Designing a nanobody against a bacterial 2Fe-2S cluster binding domain

A surface that mixes charged and hydrophobic side chains asks two things of a binder: it must cover the nonpolar groups and supply partners for the charges it takes out of water. This largely helical site on a bacterial 2Fe-2S iron-sulfur cluster binding domain-containing protein poses that problem. All structures and effects on binding described here come from computation, not experiment.

Target sequence: MLVVFKDVGLEVEATGGENLLELARRAGAPTGSHCGGVCACSKCHVYVTADPGVVTVMQDDERDMLDLAARELRDDSRLSCQTRVVGDGRCEVRISEESFRAYLDDHHEDRGRLVALWRRSR

Starting nanobody: QVQLQESGGGLVQAGGSLRLSCAVSGSSVSGLDMDWYRQAPGKQRELVASLSVYGSTYYADSVKGRFTITRDNAKNTVYLQMNSLKPEDTAVYYCHALRISFGDEATIDEYWGQGTQVTVSS

Co-folded model of the target and the binder:
Amino acid sequence: MLVVFKDVGLEVEATGGENLLELARRAGAPTGSHCGGVCACSKCHVYVTADPGVVTVMQDDERDMLDLAARELRDDSRLSCQTRVVGDGRCEVRISEESFRAYLDDHHEDRGRLVALWRRSR
Amino acid sequence: QVQLQESGGGLVQAGGSLRLSCAVSGSSVSGLDMDWYRQAPGKQRELVASLSVYGSTYYADSVKGRFTITRDNAKNTVYLQMNSLKPEDTAVYYCHALRISFGDEATIDEYWGQGTQVTVSS
């Protein structure tokens, strides 16, 4: 099934069991991470629109981290490192500002590619 | 329309200093991620320094400790202080800006200056 990173118009085939941060890395989507995916920060914060059963249910430690630290928290907020693809259906991901900024802080030379992606996806 | 105009380039002996200026019009500099790029003859354009809207800075390894990027909001201008200049720093230096907007969809607008020549003689 395809996971769509809406802001950049990238798609990636999910083969099951991968989390959204791993999928973002494979797709080249600018999703940041600070803690290495161990649910100790909100820098992999994304917004997910998915059909029921396509992604794993949010656990208490994910919810607590989002409530504690996430900027611009929304009803569709998830931590990409804690959200695994486990079913077939629609899965669309939008990257939060804090995650994008964390990505840029770690990938300064990637700005030209990101501008081109936004231009193409428009 | 955001416009960027560089100045301050010129010929300088190795070990010398120059300060480049980038005057910004059409927008407040405080709302932009500001960057300096350079391009030596026959080489690809490379990122030299960055200053985010939040004050975070980045420097390429080749200039770290020698170059400093700063912003003067009152003059709507960004500076690149270049000390201990080497012949390898010879290049056209470009001011660059990103306006990054987040909401339901992230957008990136990109702006380039015309460039200013820096020549470092041995």

Numbering is sequential along each chain, with no antibody scheme. At the start, the binder's CDR1 residues D33 and D35 form salt bridges with target R101 and R111. CDR2 and framework L47 meet the target around E97, R101, H108 and E109, while CDR3 lies across target F100, V115 and W118 and reaches R94, R119 and R122. Every substitution is in the binder. Each mutant is built on the current lead, initially the starting nanobody, and replaces it only by ranking higher.

1. L98V/G103P/D104R/I108K ranks far lower than the starting design. In that design, CDR3 residue L98 touches target R111, I108 rests against target F100 and W118, and the D104 backbone hydrogen-bonds to target R94. The mutant cannot be placed reliably. Positive charges near an arginine-rich surface, or a proline constraining the loop, could be responsible, but the effects cannot be separated.

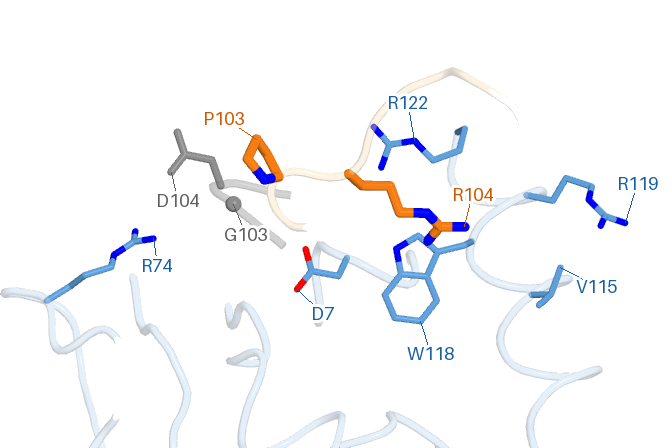
D104R and G103P overlaid on the earlier pose near target D7, R74, W118 and R122, with old side chains gray, new ones orange and target residues blue. Only one of the repeated predictions is pictured each time, with dashes for its possible hydrogen bonds; the text follows the consensus of the predictions, so the two can differ.

2. S50E is predicted to strengthen binding. The CDR2 serine only grazes target R111, whereas glutamate forms a salt bridge with it, hydrogen-bonds to target H108 and lies against both. Its extra reach and negative charge plausibly explain the gain. This mutant becomes the current lead.

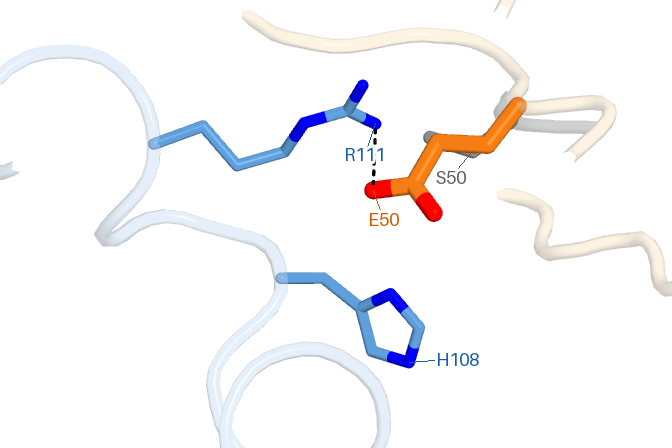
S50E with target H108 and R111.

3. G103R ranks about level with the current lead and is not kept. In the lead, this CDR3 glycine makes a backbone hydrogen bond to target R94, while the arginine finds no lasting partner. That particular bond appears dispensable.

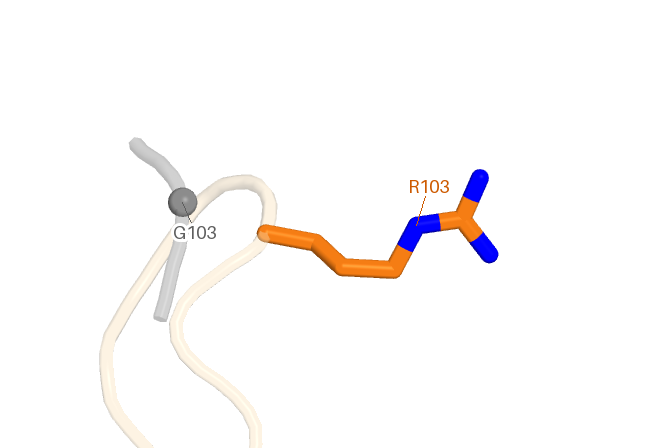
G103R, with no target residue close enough to be drawn.

4. D35Y/F102L/D104V/I108V is expected to be a much weaker binder, and its position on the target is uncertain. It removes the charge that pairs with target R111, shrinks two hydrophobic CDR3 side chains that touch target F100, and replaces the residue whose backbone meets target R94. Any of these could contribute.

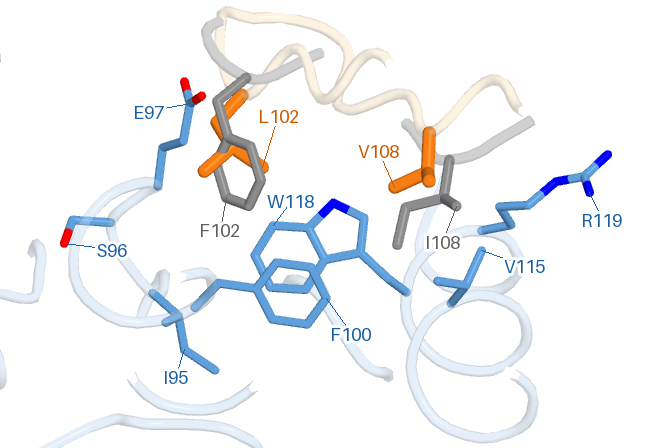
F102L and I108V with target residues including E97, F100, V115 and W118.

5. E50Y/V53E ranks far lower. In CDR2, Y50 still lies against target H108 and R111, but trades the glutamate's salt bridge and hydrogen bond for a hydrogen bond to target D105. E53 pairs with target R101, which valine hardly reached, and binder D33 gains a bridge to target R111. New salt bridges do not guarantee a better design, and the contacts leave the size of this drop unexplained.

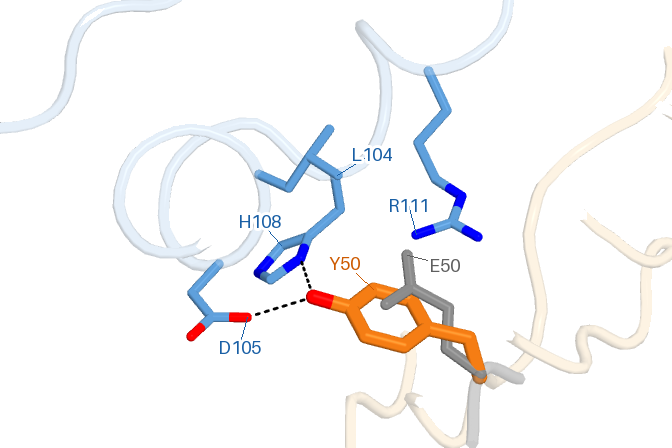
E50Y with target L104, D105, H108 and R111.

6. Y58F/I108T is a poorer predicted binder. Either ring at CDR2 position 58 touches target H108, but T108 meets target V115 instead of F100 and W118. Neighboring contacts rearrange, and binder A106 loses its backbone hydrogen bond to target W118. A smaller, polar residue probably covers the aromatic patch less well, although the missing tyrosine hydroxyl may also matter.

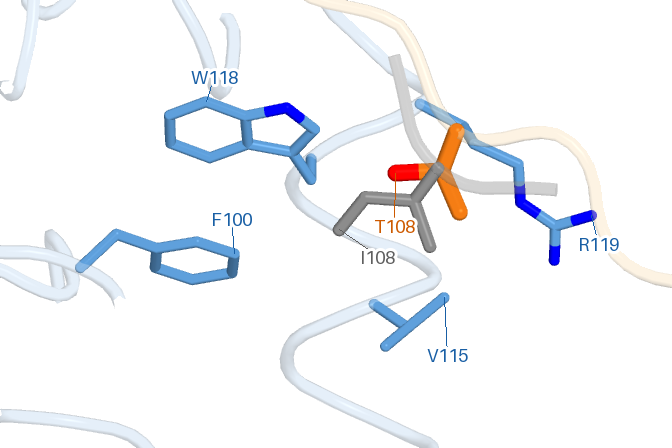
I108T with target F100, V115, W118 and R119.

7. D35F/I100F/A106L/T107E is computed to be favorable. In CDR3, the binder's new F100 retains contact with the target's own F100 and adds target L104. L106 keeps the alanine's contacts with target D7 and W118 and also reaches target F100. E107 forms a salt bridge with target R122, which threonine only brushed. F35, meanwhile, leans against target R111 without a salt bridge. Fuller hydrophobic coverage and the new charge pair may explain the gain, and all four substitutions enter the current lead.

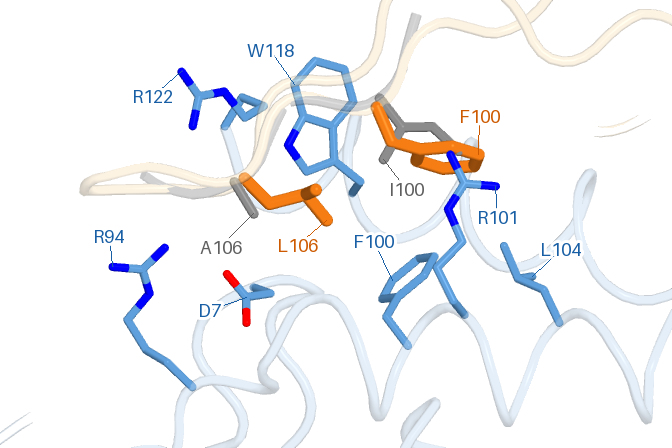
A106L and I100F with target residues including D7, F100, L104 and W118.

8. F35M/E50F/Y54W/F102Y ranks much lower and yields no dependable model of the complex. E50F removes the carboxylate serving target H108 and R111, and F35M changes the adjacent contact with R111. The other two enlarge rings that sit beside target E97. Lost charge pairing and crowding are both possible causes.

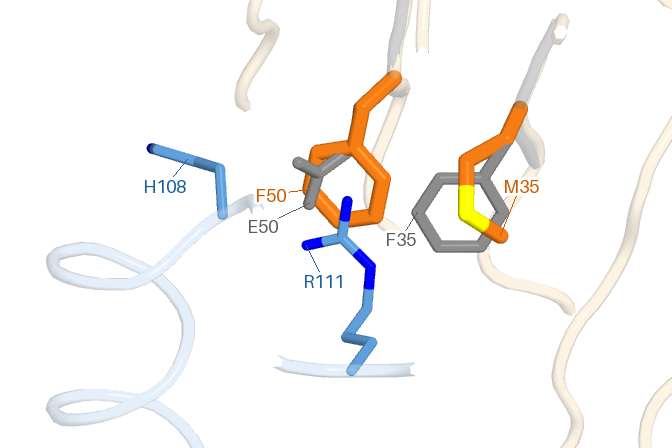
E50F and F35M overlaid on the earlier pose, with target H108 and R111.

9. D33S/G103F is predicted to weaken binding sharply, leaving the binding mode unresolved. Serine cannot reproduce the salt bridge from D33 to target R101. Since position 103 accepted a bulky arginine in mutant 3, D33S is the likelier cause, though this pair does not isolate it.

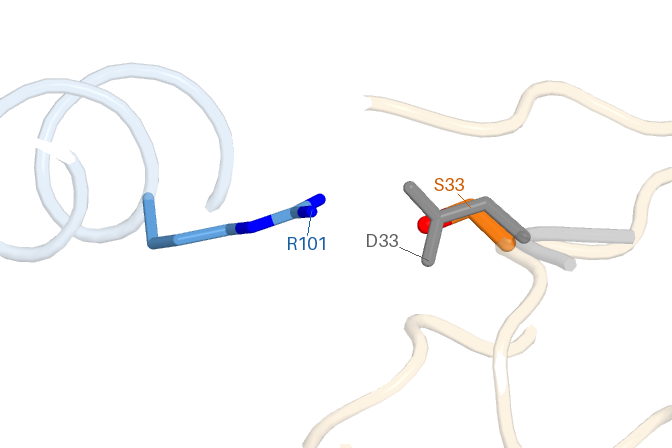
D33S with target R101.

10. D33E is a far poorer predicted binder. Glutamate keeps the bridge to target R101 and adds one to R111, yet binder L47 loses contact with target H108 and E109, and binder Y54 loses its hydrogen bond to target E97. The extra methylene may disturb how the surrounding surfaces meet. Conserving charge is not enough here.

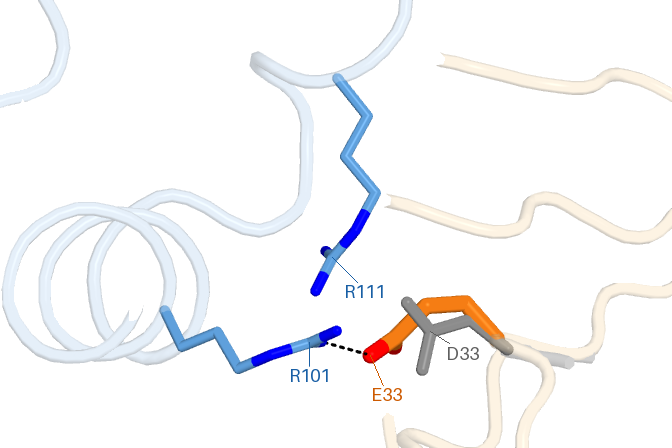
D33E with target R101 and R111.

11. L98Y/F102G/G103L/D104G is computed to be strongly unfavorable. Y98 touches target R111 and V115 as leucine did, but the binder shifts. The ring at 102 is gone, the backbone bonds from 103 and 104 to target R94 disappear, and both new glycines hydrogen-bond to target E97. Binder F100 moves off target L104. The remodeled CDR3 seems to fit less well, with no single substitution identifiable as the cause.

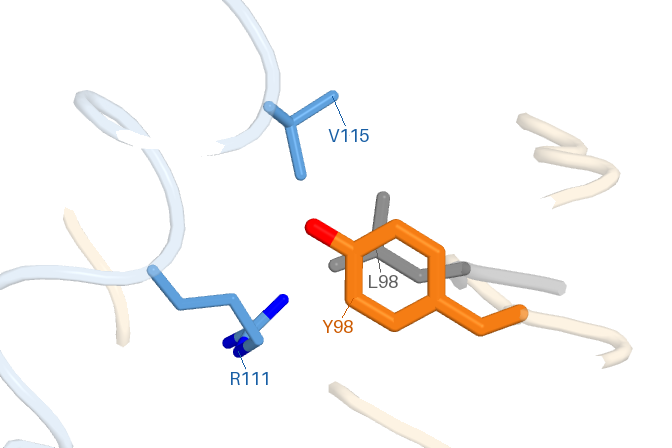
L98Y with target R111 and V115.

12. F102G alone ranks far below the current lead. Phenylalanine covers target E97 and F100, while glycine makes no persistent contact. Binder Y54 also loses target E97 and R101, and binder E50 comes close to the like-charged target D105. The ring probably both buries surface and holds its neighbors in register.

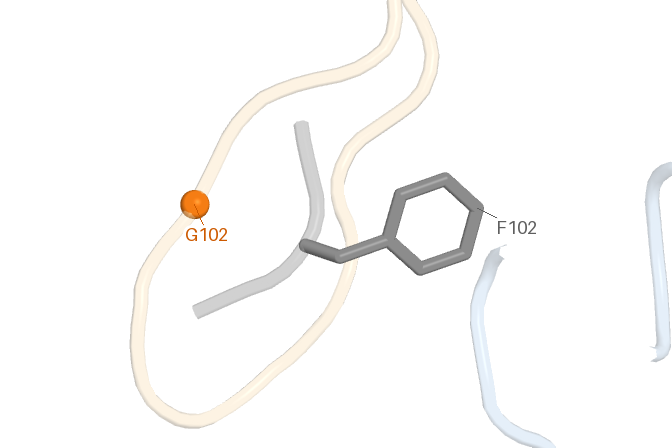
F102G, with the old binder overlaid on the new pose and no target residue near enough to be drawn.

13. D104G is expected to be a far weaker binder, and no trustworthy complex emerges. D104 meets target R94 through its backbone, which glycine retains, so the contacts do not explain this result. The aspartate may help shape CDR3, or its charge may suit the nearby arginine.

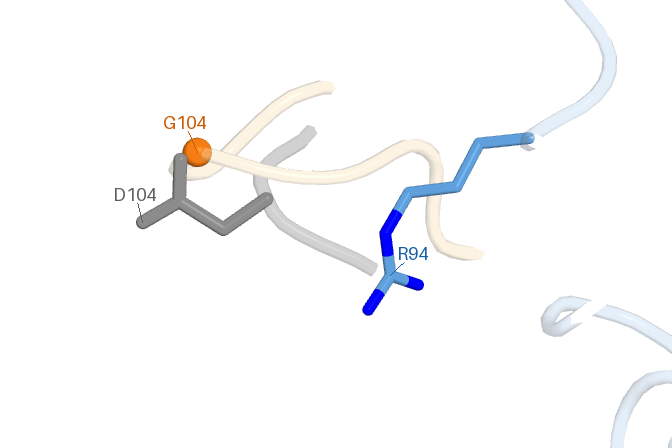
D104G with target R94.

14. F35D/E50S ranks higher and becomes the current lead. Both positions return to their starting residues. D35 regains its salt bridge with target R111, while S50 hydrogen-bonds to R111 and touches target H108. Although S50E helped earlier, aspartate with serine now appears to suit this arginine better than phenylalanine with glutamate. This suggests that the gain in mutant 7 came from its CDR3 substitutions.

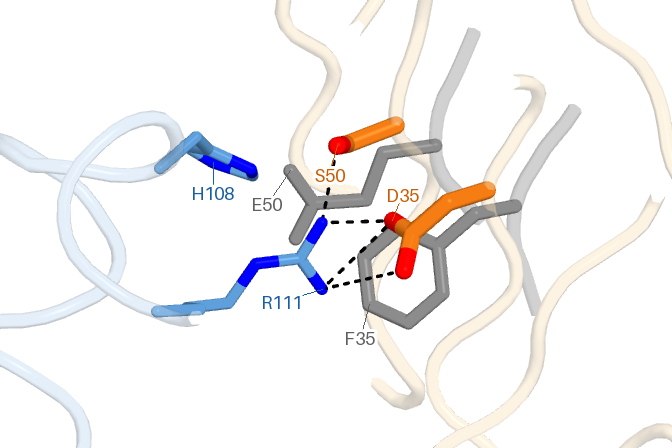
E50S and F35D with target H108 and R111.

15. D33T is predicted to weaken binding greatly, and the nanobody can no longer be positioned with confidence. Threonine is close to aspartate in size but has no charge to offer target R101. Together with D33E, this suggests that the position needs both a carboxylate and a short side chain.

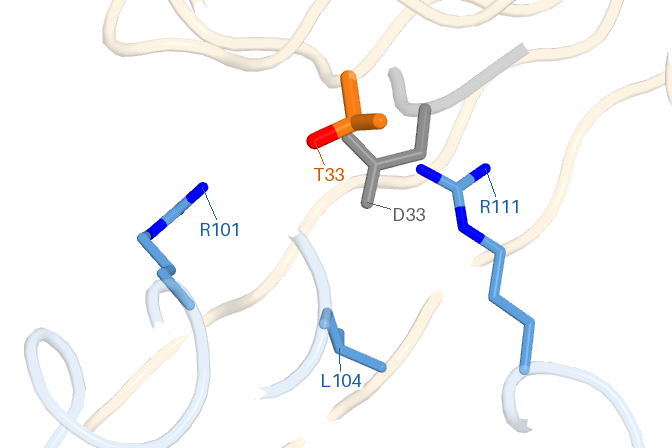
D33T with target R101, L104 and R111.

16. F100D/F102V/D104E/E110Y ranks far lower, with no reliable bound arrangement. These CDR3 substitutions put a charge where a ring covered target F100 and L104, shrink the ring at 102 to a valine, lengthen residue 104 and remove the salt bridge to target R119. Their individual costs are unknown.

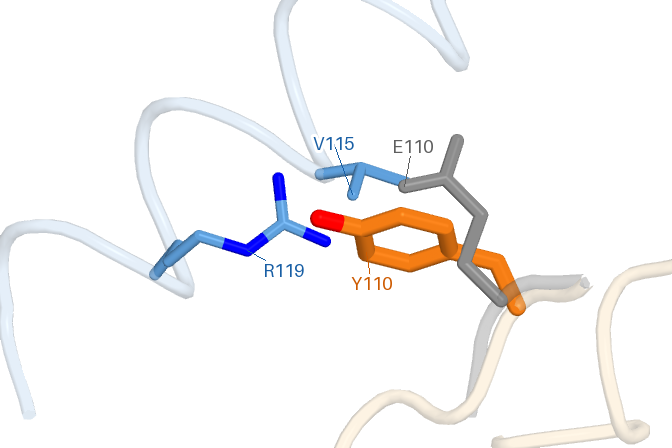
E110Y overlaid on the earlier pose, with target V115 and R119.

The best design overall is mutant 14, which ranks far higher than the start and has a confidently predicted interface. It differs from the starting nanobody only by I100F/A106L/T107E, so these three share the credit as a group.

Final nanobody: QVQLQESGGGLVQAGGSLRLSCAVSGSSVSGLDMDWYRQAPGKQRELVASLSVYGSTYYADSVKGRFTITRDNAKNTVYLQMNSLKPEDTAVYYCHALRFSFGDELEIDEYWGQGTQVTVSS

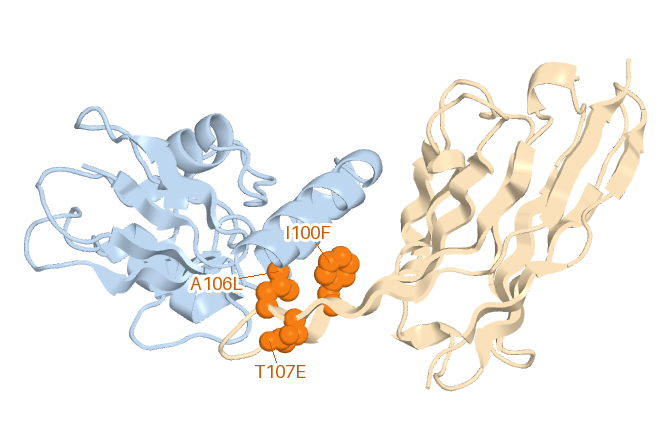
The final complex, with the target pale blue, the binder pale orange and side chains that differ from the start shown as orange spheres.

For this target, the predictions favor a hydrophobic CDR3 bordered by well-placed acids. Phenylalanines at binder positions 100 and 102, with L98, L106 and I108, cover the target's F100, L104, V115 and W118. Binder D33 pairs with target R101, and D35, supported by S50, pairs with target R111. Binder E107 and E110 meet target R122 and R119, while L47, S56 and Y58 attend to the region of target H108 and E109.

The clearest single-substitution evidence favors keeping aspartate at binder positions 33 and 104 and the ring at 102, whereas position 103 tolerates arginine. The predictions argue against lengthening or neutralizing D33 and against glycine at 102 or 104. Less directly, since these changes came only in combination, they also disfavor aromatic residues at 50 and smaller or polar residues at 108.